# Supplementary Note: Serial Side-Chain Swaps in a Nanobody Against a Helix-Turn-Helix Domain

## Sequences and binding site

The target was a helix-turn-helix domain-containing protein from Actinomycetota; the sequence used may be one domain of it. Such domains commonly bind DNA. The binder was a nanobody, numbered sequentially along the chain shown, not by an antibody scheme.

Target sequence: MPARFVSIADVAETLSISSRQAYGLVTSGELPAIKVGKSWRIELTELEAYIQRQYADSQARVAAGDFGDEDER

Starting binder sequence: QVQLQESGGGLVQPGGSLRLSCAASGSIDDLWLMGWYRQVPGKERELVATIFISGRTNFADSARGRFTISRGNAKNTVYLQMNNLKPEDTAVYYCWSVAYSGGLKKTWGQGTQVTVSS

Predicted complex (target, then binder):
């Protein structure tokens, strides 16, 4: 798949989080991104990988602690 | 533009099963993911399950172990198999898709009612 980039606003909408929270993910390095001029760009494959990691972490946490349903996100 | 059509909702007793279907049509070549949310009246929509075009799947903790999500051969239809249903699963279930079109574009279905009651 050719490289596809999305904005912080796209990330926020996709994850159903605030733009501030999405920005925090990018600046903390939890969601790898590049800065192009004044704008952050997130490759779609990195966003998919981030989502997969969050669900895997939630699954590991549930297995260790049994039955949590508000995490993650 | 993508259009989504859900089907398969209904009334079922606790412990029962339902299979929801969602068919995508229109500009589906750039679909990235599809999935299901649900909404109980008075509450915000809650993610249930997601399936990427790559085939990878994700589930909310409340659905894990009881629900499965799959795609049809053409990858424009997804199924949510819901087993061991509980009254807490009563909600309107919405199909949802995201497609890449110079950015990410969400599309929601109109919803299908699932009621789990004795």
């Amino acid at each position: 798949m050719p490289a596809r980039f999305v904005s912080i606003a796209d990330v926020a909408e996709t994850l159903s989080i605030s733009s501030r929270q999405a920005y925090g993910l990018v600046t903390s390095g939890e969601l790898p991104a590049i800065k192009v001029g004044k704008s952050w760009r997130i490759e779609l494959t990195e966003l998919e990988a981030y989502i997969q990691r969050q669900y895997a972490d939630s699954q590991a946490r549930v297995a260790a602690g049994d039955f949590g349903d508000e995490d993650e996100r | 533009q993508v259009q989504l059509q859900e089907s398969g909702g209904g009334l079922v007793q606790p412990g029962g099963s339902l299979r929801l279907s969602c068919a995508a049509s229109g500009s589906i070549d750039d679909l990235w993911l599809m999935g299901w949310y649900r909404q109980v009246p008075g509450k915000e929509r809650e993610l249930v399950a997601t399936i990427f075009i790559s085939g990878r799947t994700n589930f909310a903790d409340s659905a894990r172990g009881r629900f499965t999500i799959s795609r049809g051969n053409a990858k424009n239809t997804v199924y949510l198999q819901m087993n061991n249903l509980k009254p807490e699963d009563t909600a309107v279930y919405y199909c949802w898709s995201v497609a890449y079109s110079g950015g990410l574009k969400k599309t929601w279905g109109q919803g299908t009612q699932v009621t789990v009651s004795s």

All structures and outcomes below are computed, not measured: they rest on a model's own judgment of the interface, and real binding remains untested.

The predicted site on the target was mixed in character. Leu44, Leu47, Ile51 and Tyr55 offered nonpolar or aromatic surface on helices, and Val6 added more from a loop. Around them lay acidic Asp10, Glu13 and Glu48, polar Gln52 and Gln59, and basic Arg4.

In the starting binder, Trp32 of CDR1 covered Thr14, Leu44, Leu47 and Glu48, while Asp30 formed a salt bridge with target Arg4. In CDR2, Phe52 lay against Glu48 and Ile51, Ser54 hydrogen-bonded to Glu48, and Asn58 met Gln52 and Tyr55. In CDR3, Tyr100 and Leu104 covered the Val6 and Leu44 region, and Lys106 reached the backbone of Glu13.

Each candidate was built on the best design so far, called the baseline. The starting binder was the first baseline.

## Arg56 to Asn

Arg56, in CDR2, lay against target Gln52. The swap replaced a long, positively charged side chain with a short, neutral amide. It is Arg56 to Asn whose consequences for binding are reported here: binding was predicted to improve, and the candidate became the new baseline. Asn56 hydrogen-bonded to Glu48 in the model, and Lys106 gained a hydrogen bond to Ser16. The new polar contacts may account for the gain, although a positive charge was given up beside an acidic residue.

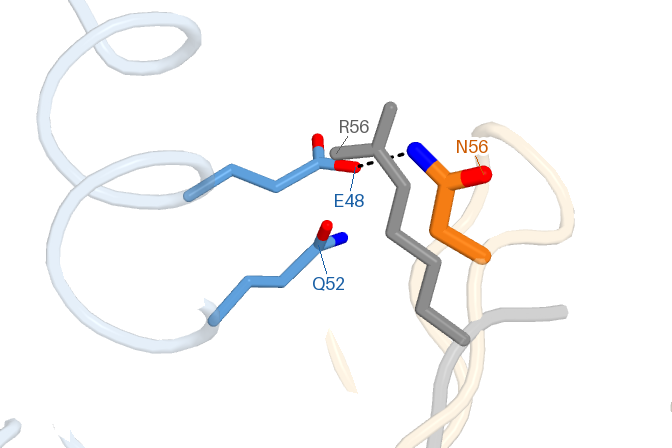
Close-up of Arg56 to Asn, with the old side chain in gray, the new one in orange and target residues Glu48 and Gln52 in blue. Only one of the repeated predictions is pictured each time, with dashes for its possible hydrogen bonds; the discussion ignores those that don't recur across predictions.

## Phe59 to Tyr with Tyr100 to Glu

Phe59, in CDR2, made only marginal contact with target Tyr55 and Gln59. Tyr100, in CDR3, lay against Arg4, Val6 and Leu44. Computationally, the binder carrying both swaps bound far less favorably than the baseline, which was kept. The model could not place this candidate reliably, so no new contacts can be described. A likely factor is the acidic group put beside nonpolar Val6 and Leu44, but the pair alone cannot divide the blame.

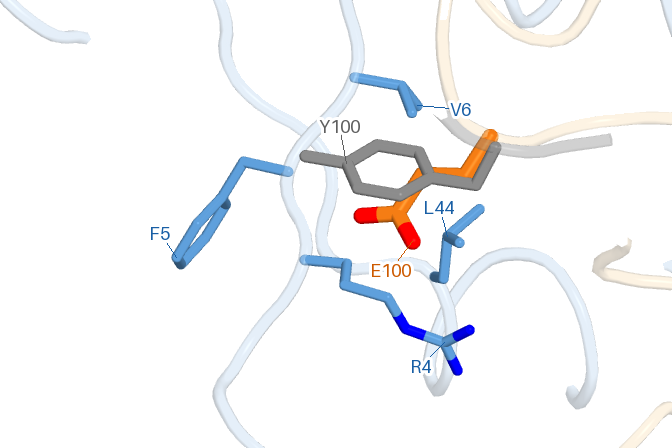
Close-up of Tyr100 to Glu, laid onto the earlier design's pose, with target residues Arg4, Phe5, Val6 and Leu44.

## Asn58 to Gly with Leu104 to Tyr

Asn58 lay against target Tyr55. Leu104, in CDR3, covered Val6, Asp10 and Leu44, and its backbone hydrogen-bonded to Asp10. The computed annotation for this pair was strongly affinity-reducing, and the baseline stood. No dependable arrangement of the new residues emerged. Glycine removes a side chain and tyrosine is bulkier than leucine, so either change could have contributed; this candidate does not separate them.

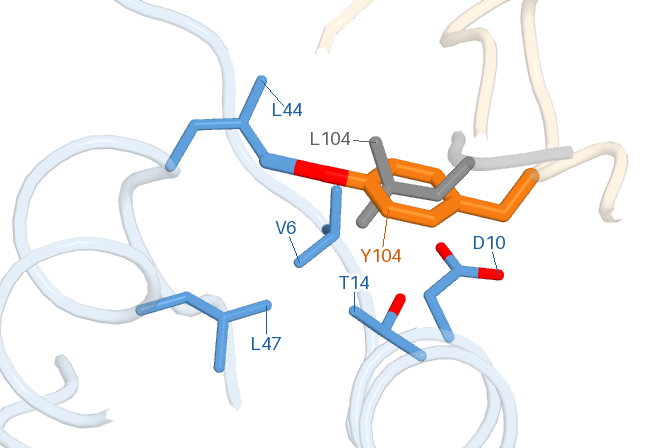
Close-up of Leu104 to Tyr, with target residues Val6, Asp10, Thr14, Leu44 and Leu47.

## Phe52 to Met

Phe52, in CDR2, rested on target Glu48 and Ile51. Methionine is also nonpolar, but flexible and without a ring. Phe52 to Met in the binder, when compared with the baseline, was predicted to produce much looser binding, so phenylalanine was retained. The model's placement was too uncertain to yield contacts. The result suggests that nonpolar character alone does not suffice here and that the aromatic ring matters.

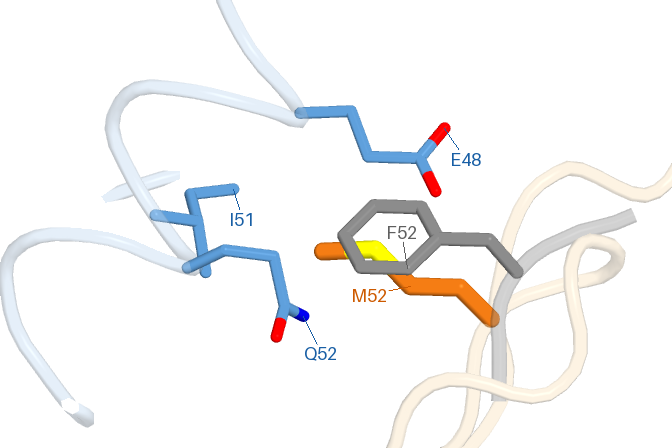
Close-up of Phe52 to Met, with target residues Glu48, Ile51 and Gln52.

## Asn58 to Val

Asn58 was tested again, this time alone and with a branched, nonpolar replacement. Its contact in the baseline was with target Tyr55. As for Asn58 to Val, the binder was predicted to end up binding about as well as before, and the swap was not carried forward. Val58 touched both Gln52 and Tyr55 in the model. The likely reading is that a compact nonpolar side chain can substitute for the amide beside the tyrosine ring.

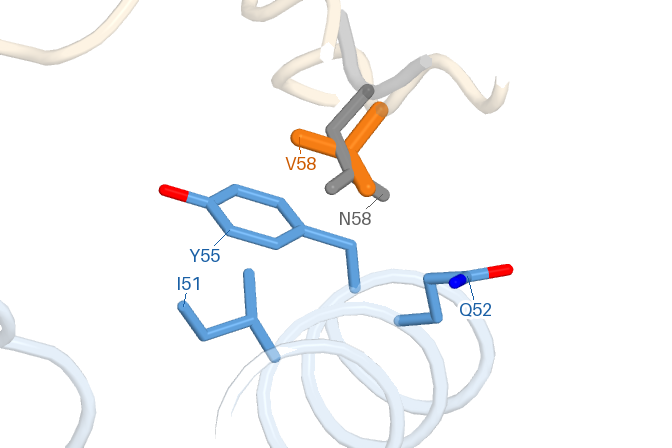
Close-up of Asn58 to Val, with target residues Ile51, Gln52 and Tyr55.

## Ser54 to Thr with Gly103 to Asp

Ser54, in CDR2, hydrogen-bonded to target Glu48, and Gly103, in CDR3, sat at the edge of contact with Asp10. With both swaps in place, the target was predicted to be engaged far worse than by the baseline, which was left unchanged. The modelled pose was not trustworthy enough to read. Placing an aspartate near Asp10 would bring like charges together, a plausible source of trouble, but the added bulk at position 54 cannot be excluded.

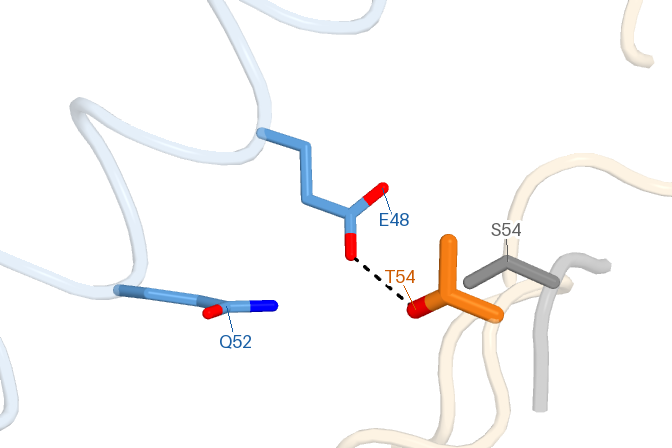
Close-up of Ser54 to Thr, with target residues Glu48 and Gln52.

## Tyr100 to Glu

This candidate carried the earlier glutamate at position 100 without the change at Phe59. The tyrosine it replaced covered target Arg4, Val6 and Leu44. It is Tyr100 to Glu alone whose consequences are reported here: predicted binding worsened greatly, and Tyr100 was kept. Again the model settled on no reliable pose. The glutamate was therefore enough by itself for a large predicted loss, probably because a charged group replaced an aromatic one against nonpolar surface, even with Arg4 nearby.

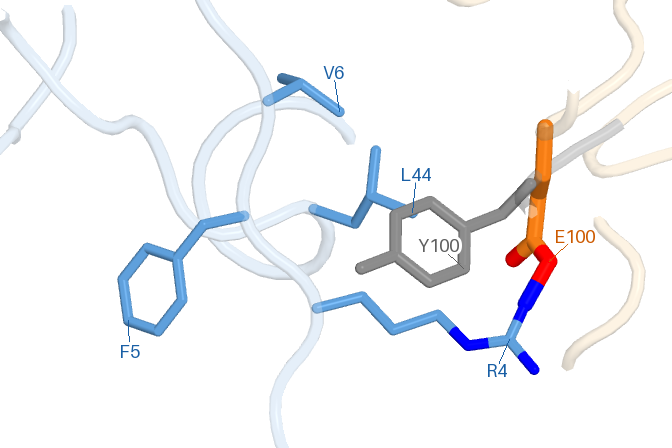
Close-up of Tyr100 to Glu, with target residues Arg4, Phe5, Val6 and Leu44.

## Asn56 to Lys with Tyr100 to Arg

Asn56 hydrogen-bonded to target Glu48, and Tyr100 held its place over Arg4, Val6 and Leu44. Both swaps introduced positive charge. Computationally, the binder carrying them bound much less favorably than the baseline, and neither was adopted. The new side chains could not be positioned with confidence. Arginine at position 100 would bring like charge toward Arg4 and lose the aromatic ring, a probable contributor; the share due to Lys56 is unknown.

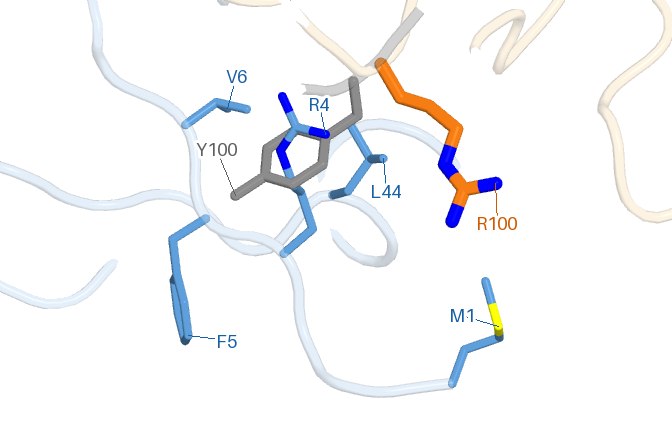
Close-up of Tyr100 to Arg, with target residues Met1, Arg4, Phe5, Val6 and Leu44.

## Trp32 to Tyr

Trp32, in CDR1, covered target Leu44, Leu47 and Glu48. Tyrosine keeps an aromatic ring but is smaller. The computed annotation for Trp32 to Tyr was affinity-reducing, and the tryptophan stayed. Tyr32 still lay on Leu44 and Leu47 and hydrogen-bonded to the backbone of Leu44 and Glu48, but the whole pose shifted. Leu104 lost Leu44, and Lys106 lost the Glu13 backbone. The smaller ring probably filled the nonpolar surface less completely.

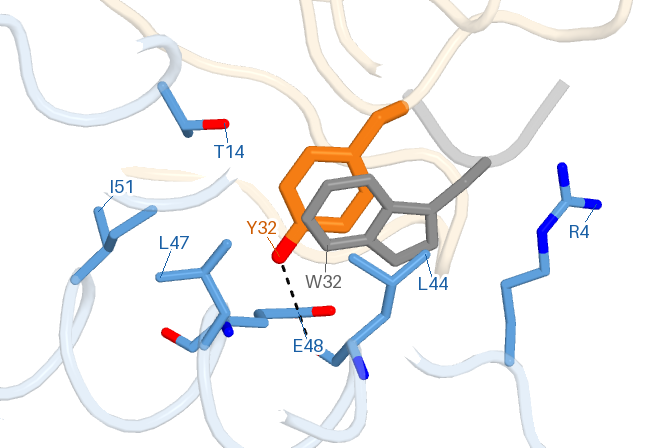
Close-up of Trp32 to Tyr, with target residues Arg4, Thr14, Leu44, Leu47, Glu48 and Ile51.

## Ser54 to Arg with Gly103 to Ala

Ser54 hydrogen-bonded to target Glu48, while Gly103 only grazed Asp10. The pair, when compared with the baseline, was predicted to produce looser binding, and it was set aside. Arg54 formed a salt bridge with Glu48, Ala103 remained at the fringe of Asp10, and Trp32 gained contact with Ile51 as the pose shifted. These contacts do not explain the loss: an apparently stronger local interaction did not bring better predicted binding.

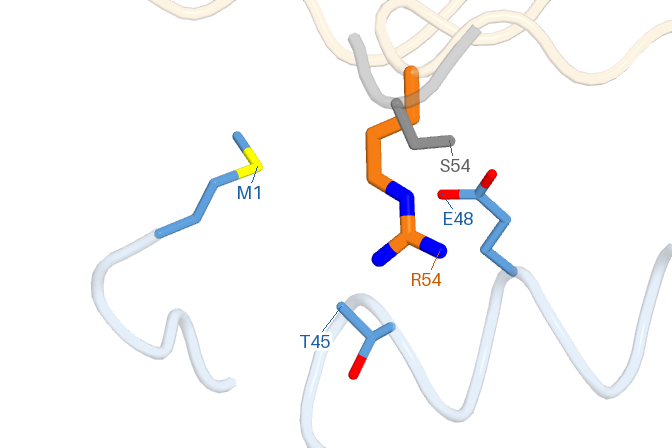
Close-up of Ser54 to Arg, with target residues Met1, Thr45 and Glu48.

## Asp30 to Asn with Ile53 to Asp

Asp30, in CDR1, formed a salt bridge with target Arg4. Ile53, in CDR2, had no lasting contact with the target. As for these two swaps together, the binder was predicted to end up binding better, and both entered the new baseline. Asn30 kept a hydrogen bond to Arg4, while Asp53 took over the salt bridge, despite lying near like-charged Glu48. Tyr37 and Trp96 also gained contacts with Ala64 and Ala63. Engaging Arg4 from two positions may have helped, but the swaps were not tested apart.

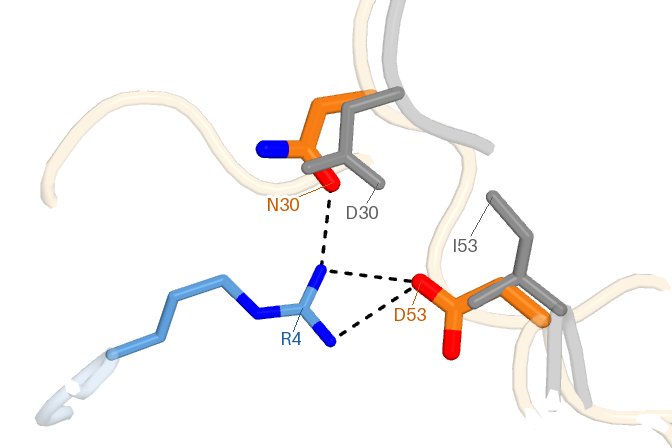
Close-up of Asp30 to Asn and Ile53 to Asp, with the old binder laid onto the new pose and target residue Arg4.

## Phe52 to Thr with Ser54 to Gly

Phe52 lay on target Glu48 and Ile51, beside the Ser54 hydrogen bond to Glu48. With both swaps in place, the target was predicted to be engaged far worse than by the baseline, which was retained. Thr52 still touched Glu48 but no longer Ile51, and Gly54 made no stable contact. Trp96 also lost Ala63. Loss of the ring and of the serine hydrogen bond both fit the result, and their shares cannot be told apart.

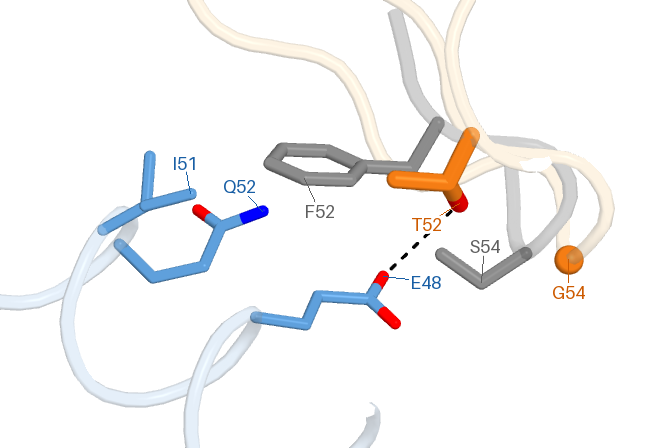
Close-up of Phe52 to Thr and Ser54 to Gly, with target residues Glu48, Ile51 and Gln52.

## Leu104 to Asn

Leu104 covered target Val6, Asp10 and Leu44, with its backbone hydrogen-bonded to Asp10. Asparagine is similar in size but polar. It is Leu104 to Asn whose consequences are reported here: binding was predicted to worsen greatly, so leucine remained. No contacts could be assigned with confidence. The likely cause is the loss of nonpolar character next to Val6 and Leu44.

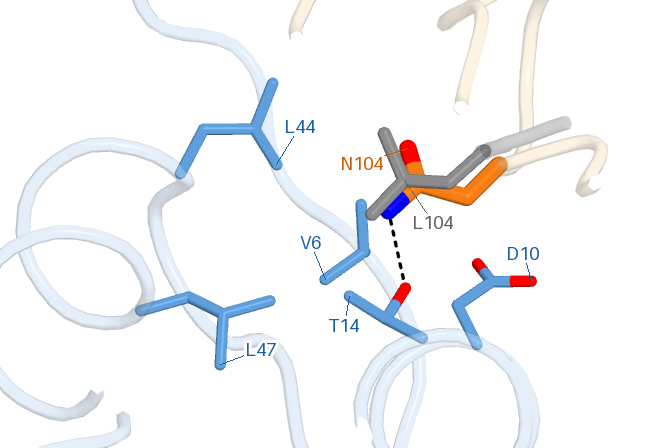
Close-up of Leu104 to Asn, with target residues Val6, Asp10, Thr14, Leu44 and Leu47.

## Ala99 to Pro with Tyr100 to Phe

Ala99, in CDR3, had no stable target contact. Its neighbor Tyr100 lay against Arg4, Val6 and Leu44. Computationally, the binder carrying both swaps bound far less favorably than the baseline, and the original pair was kept. The predicted placement was unreliable. Phenylalanine preserves the ring but drops the hydroxyl, while proline restricts the backbone; either could have mattered, and the pairing leaves the question open.

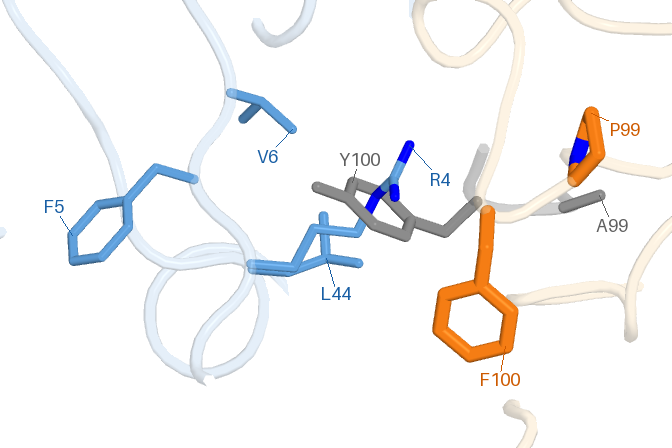
Close-up of Tyr100 to Phe and Ala99 to Pro, with target residues Arg4, Phe5, Val6 and Leu44.

## Asn58 to His

Asn58 again faced target Tyr55, now with an aromatic, polar replacement. The computed annotation for Asn58 to His was affinity-reducing, and the swap was not retained. His58 still rested on Tyr55, but the pose shifted: Asn30 lost its hydrogen bond to Arg4, and Tyr37 and Trp96 lost Ala64 and Ala63. The local contact survived, so the cost may lie in accommodating a larger side chain.

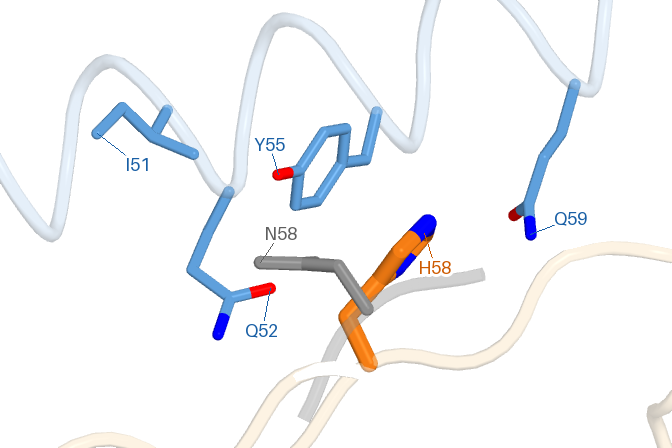
Close-up of Asn58 to His, with target residues Ile51, Gln52, Tyr55 and Gln59.

## Asn58 to Tyr with Tyr100 to Val

Asn58 touched target Tyr55, and Tyr100 covered Arg4, Val6 and Leu44. The two swaps, when compared with the baseline, were predicted to produce looser binding, and neither was kept. Tyr58 reached Tyr55 and Gln59, but Val100 retained only Arg4. The pose also moved, and Asn30 and Asp53 both lost their bonds to Arg4. Valine's smaller surface probably contributed by giving up Val6 and Leu44, though the effect of Tyr58 is not isolated.

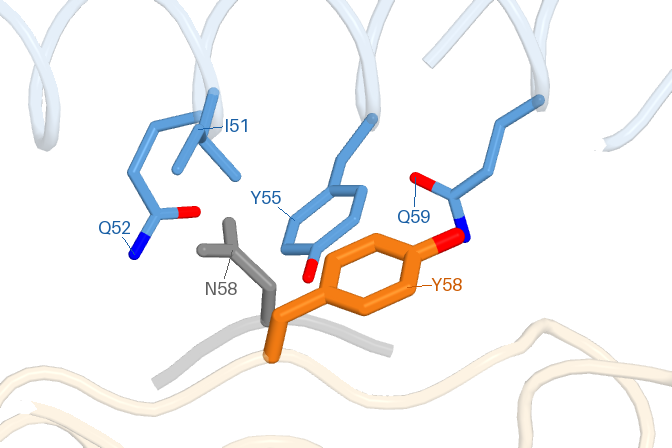
Close-up of Asn58 to Tyr, with target residues Ile51, Gln52, Tyr55 and Gln59.

## Ser54 to Tyr with Gly103 to Glu

Ser54 supplied a hydrogen bond to target Glu48, and Gly103 bordered Asp10. As for this pair, the binder was predicted to end up binding worse, and the baseline was unchanged. Tyr54 turned up against Met1 instead of Glu48, while Glu103 placed a like charge near Asp10. Tyr37 and Trp96 lost their alanine contacts. The lost hydrogen bond and the charge repulsion are both reasonable explanations, without a way to rank them.

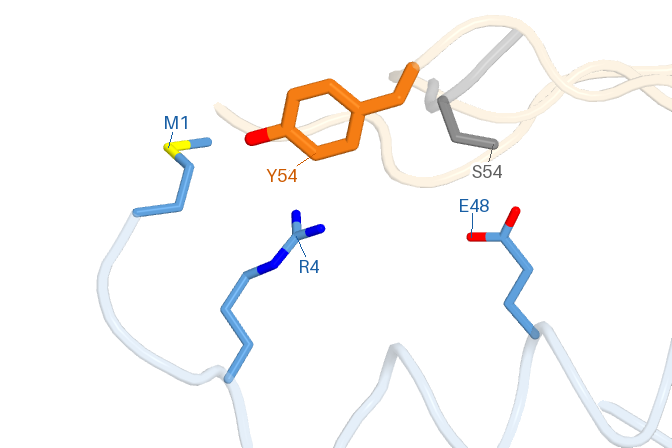
Close-up of Ser54 to Tyr, with target residues Met1, Arg4 and Glu48.

## Ile28 to Thr with Asn58 to Val

Ile28, in CDR1, had no stable target contact, and Asn58 lay against Tyr55. With both swaps in place, the target was predicted to be engaged better than by the baseline, and both were carried forward. Thr28 still made no stable contact. Val58 met Gln52 and Tyr55, and Arg64 gained contact and a hydrogen bond with Gln59, although Tyr37 and Trp96 lost the alanines. The added contacts near position 58 may have helped. Valine had been neutral alone in an earlier baseline, so the gain cannot be assigned to either swap.

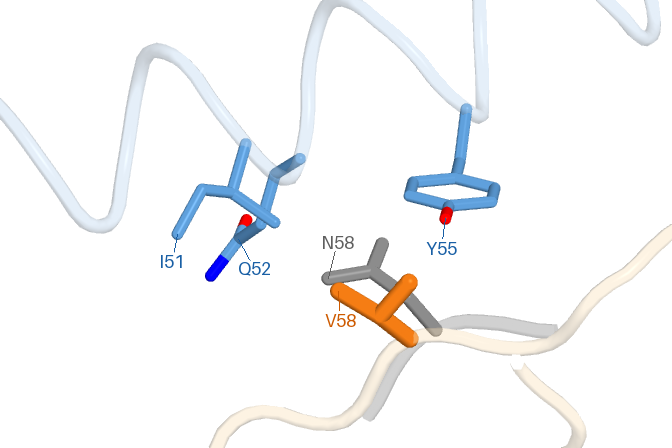
Close-up of Asn58 to Val, with target residues Ile51, Gln52 and Tyr55.

## Phe52 to Arg

Phe52 lay on target Glu48 and Ile51. Arginine could in principle attract Glu48, but it is charged and has no aromatic ring. It is Phe52 to Arg whose consequences are reported here: binding was predicted to worsen greatly, and phenylalanine was kept. The model gave no dependable pose. The nonpolar ring against Ile51 apparently mattered more than a possible charge attraction.

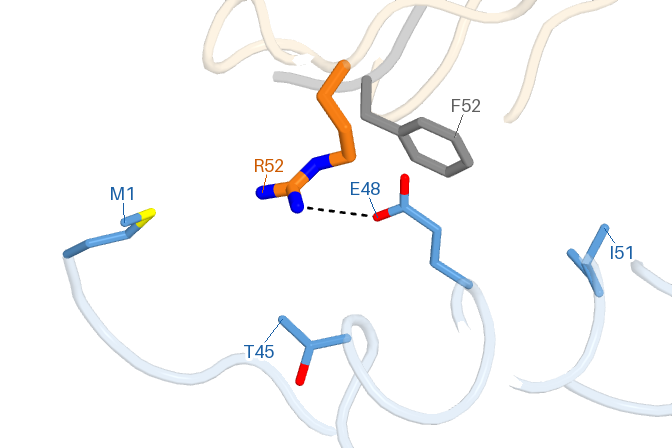
Close-up of Phe52 to Arg, with target residues Met1, Thr45, Glu48 and Ile51.

## The best design

The best design was the baseline carrying Ile28 to Thr, Asp30 to Asn, Ile53 to Asp, Arg56 to Asn and Asn58 to Val. It was predicted to bind far better than the starting binder, with moderate confidence in its modelled interface.

Best binder sequence: QVQLQESGGGLVQPGGSLRLSCAASGSTDNLWLMGWYRQVPGKERELVATIFDSGNTVFADSARGRFTISRGNAKNTVYLQMNNLKPEDTAVYYCWSVAYSGGLKKTWGQGTQVTVSS

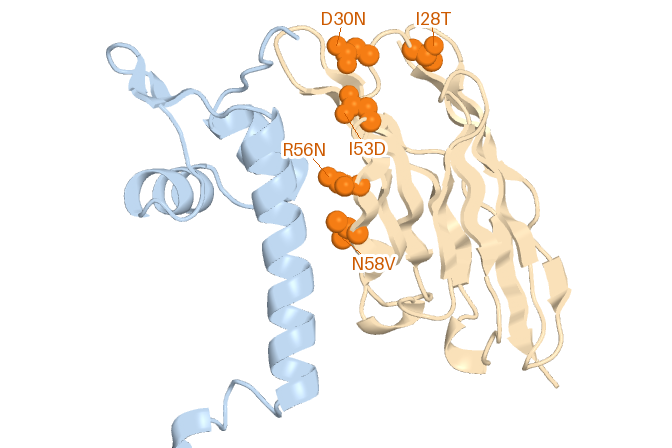
The whole complex, with the target in pale blue, the binder in pale orange and the side chains that differ from the starting design as orange spheres.

## What this target wants from a binder

The predictions favored a nonpolar, largely aromatic core with selective polar contacts around it. Phe52 was the clearest requirement: methionine and arginine each brought large predicted losses alone, as did threonine in a pair. Trp32 was preferred over tyrosine against Leu44 and Leu47. Leu104 should stay nonpolar beside Val6 and Leu44; asparagine failed alone, and tyrosine fared badly in a pair. At position 100, tyrosine was favored and glutamate was clearly disfavored, while arginine, phenylalanine and valine were tested only in losing pairs.

At the rim, Arg4 appeared to suit an asparagine at position 30 together with an aspartate at 53, and Glu48 suited asparagine at 56. Ser54 is best left in place, with some doubt, because its replacements were always paired with another swap. Position 58 favored a compact side chain: valine was neutral alone and part of a winning pair, whereas histidine was worse.

The predictions advise against charged groups on the Val6 and Leu44 surface, and advise caution with acidic residues near Asp10, where both attempts came in losing pairs. They also warn against judging a swap by one new contact: a salt bridge from Arg54 to Glu48 accompanied weaker predicted binding.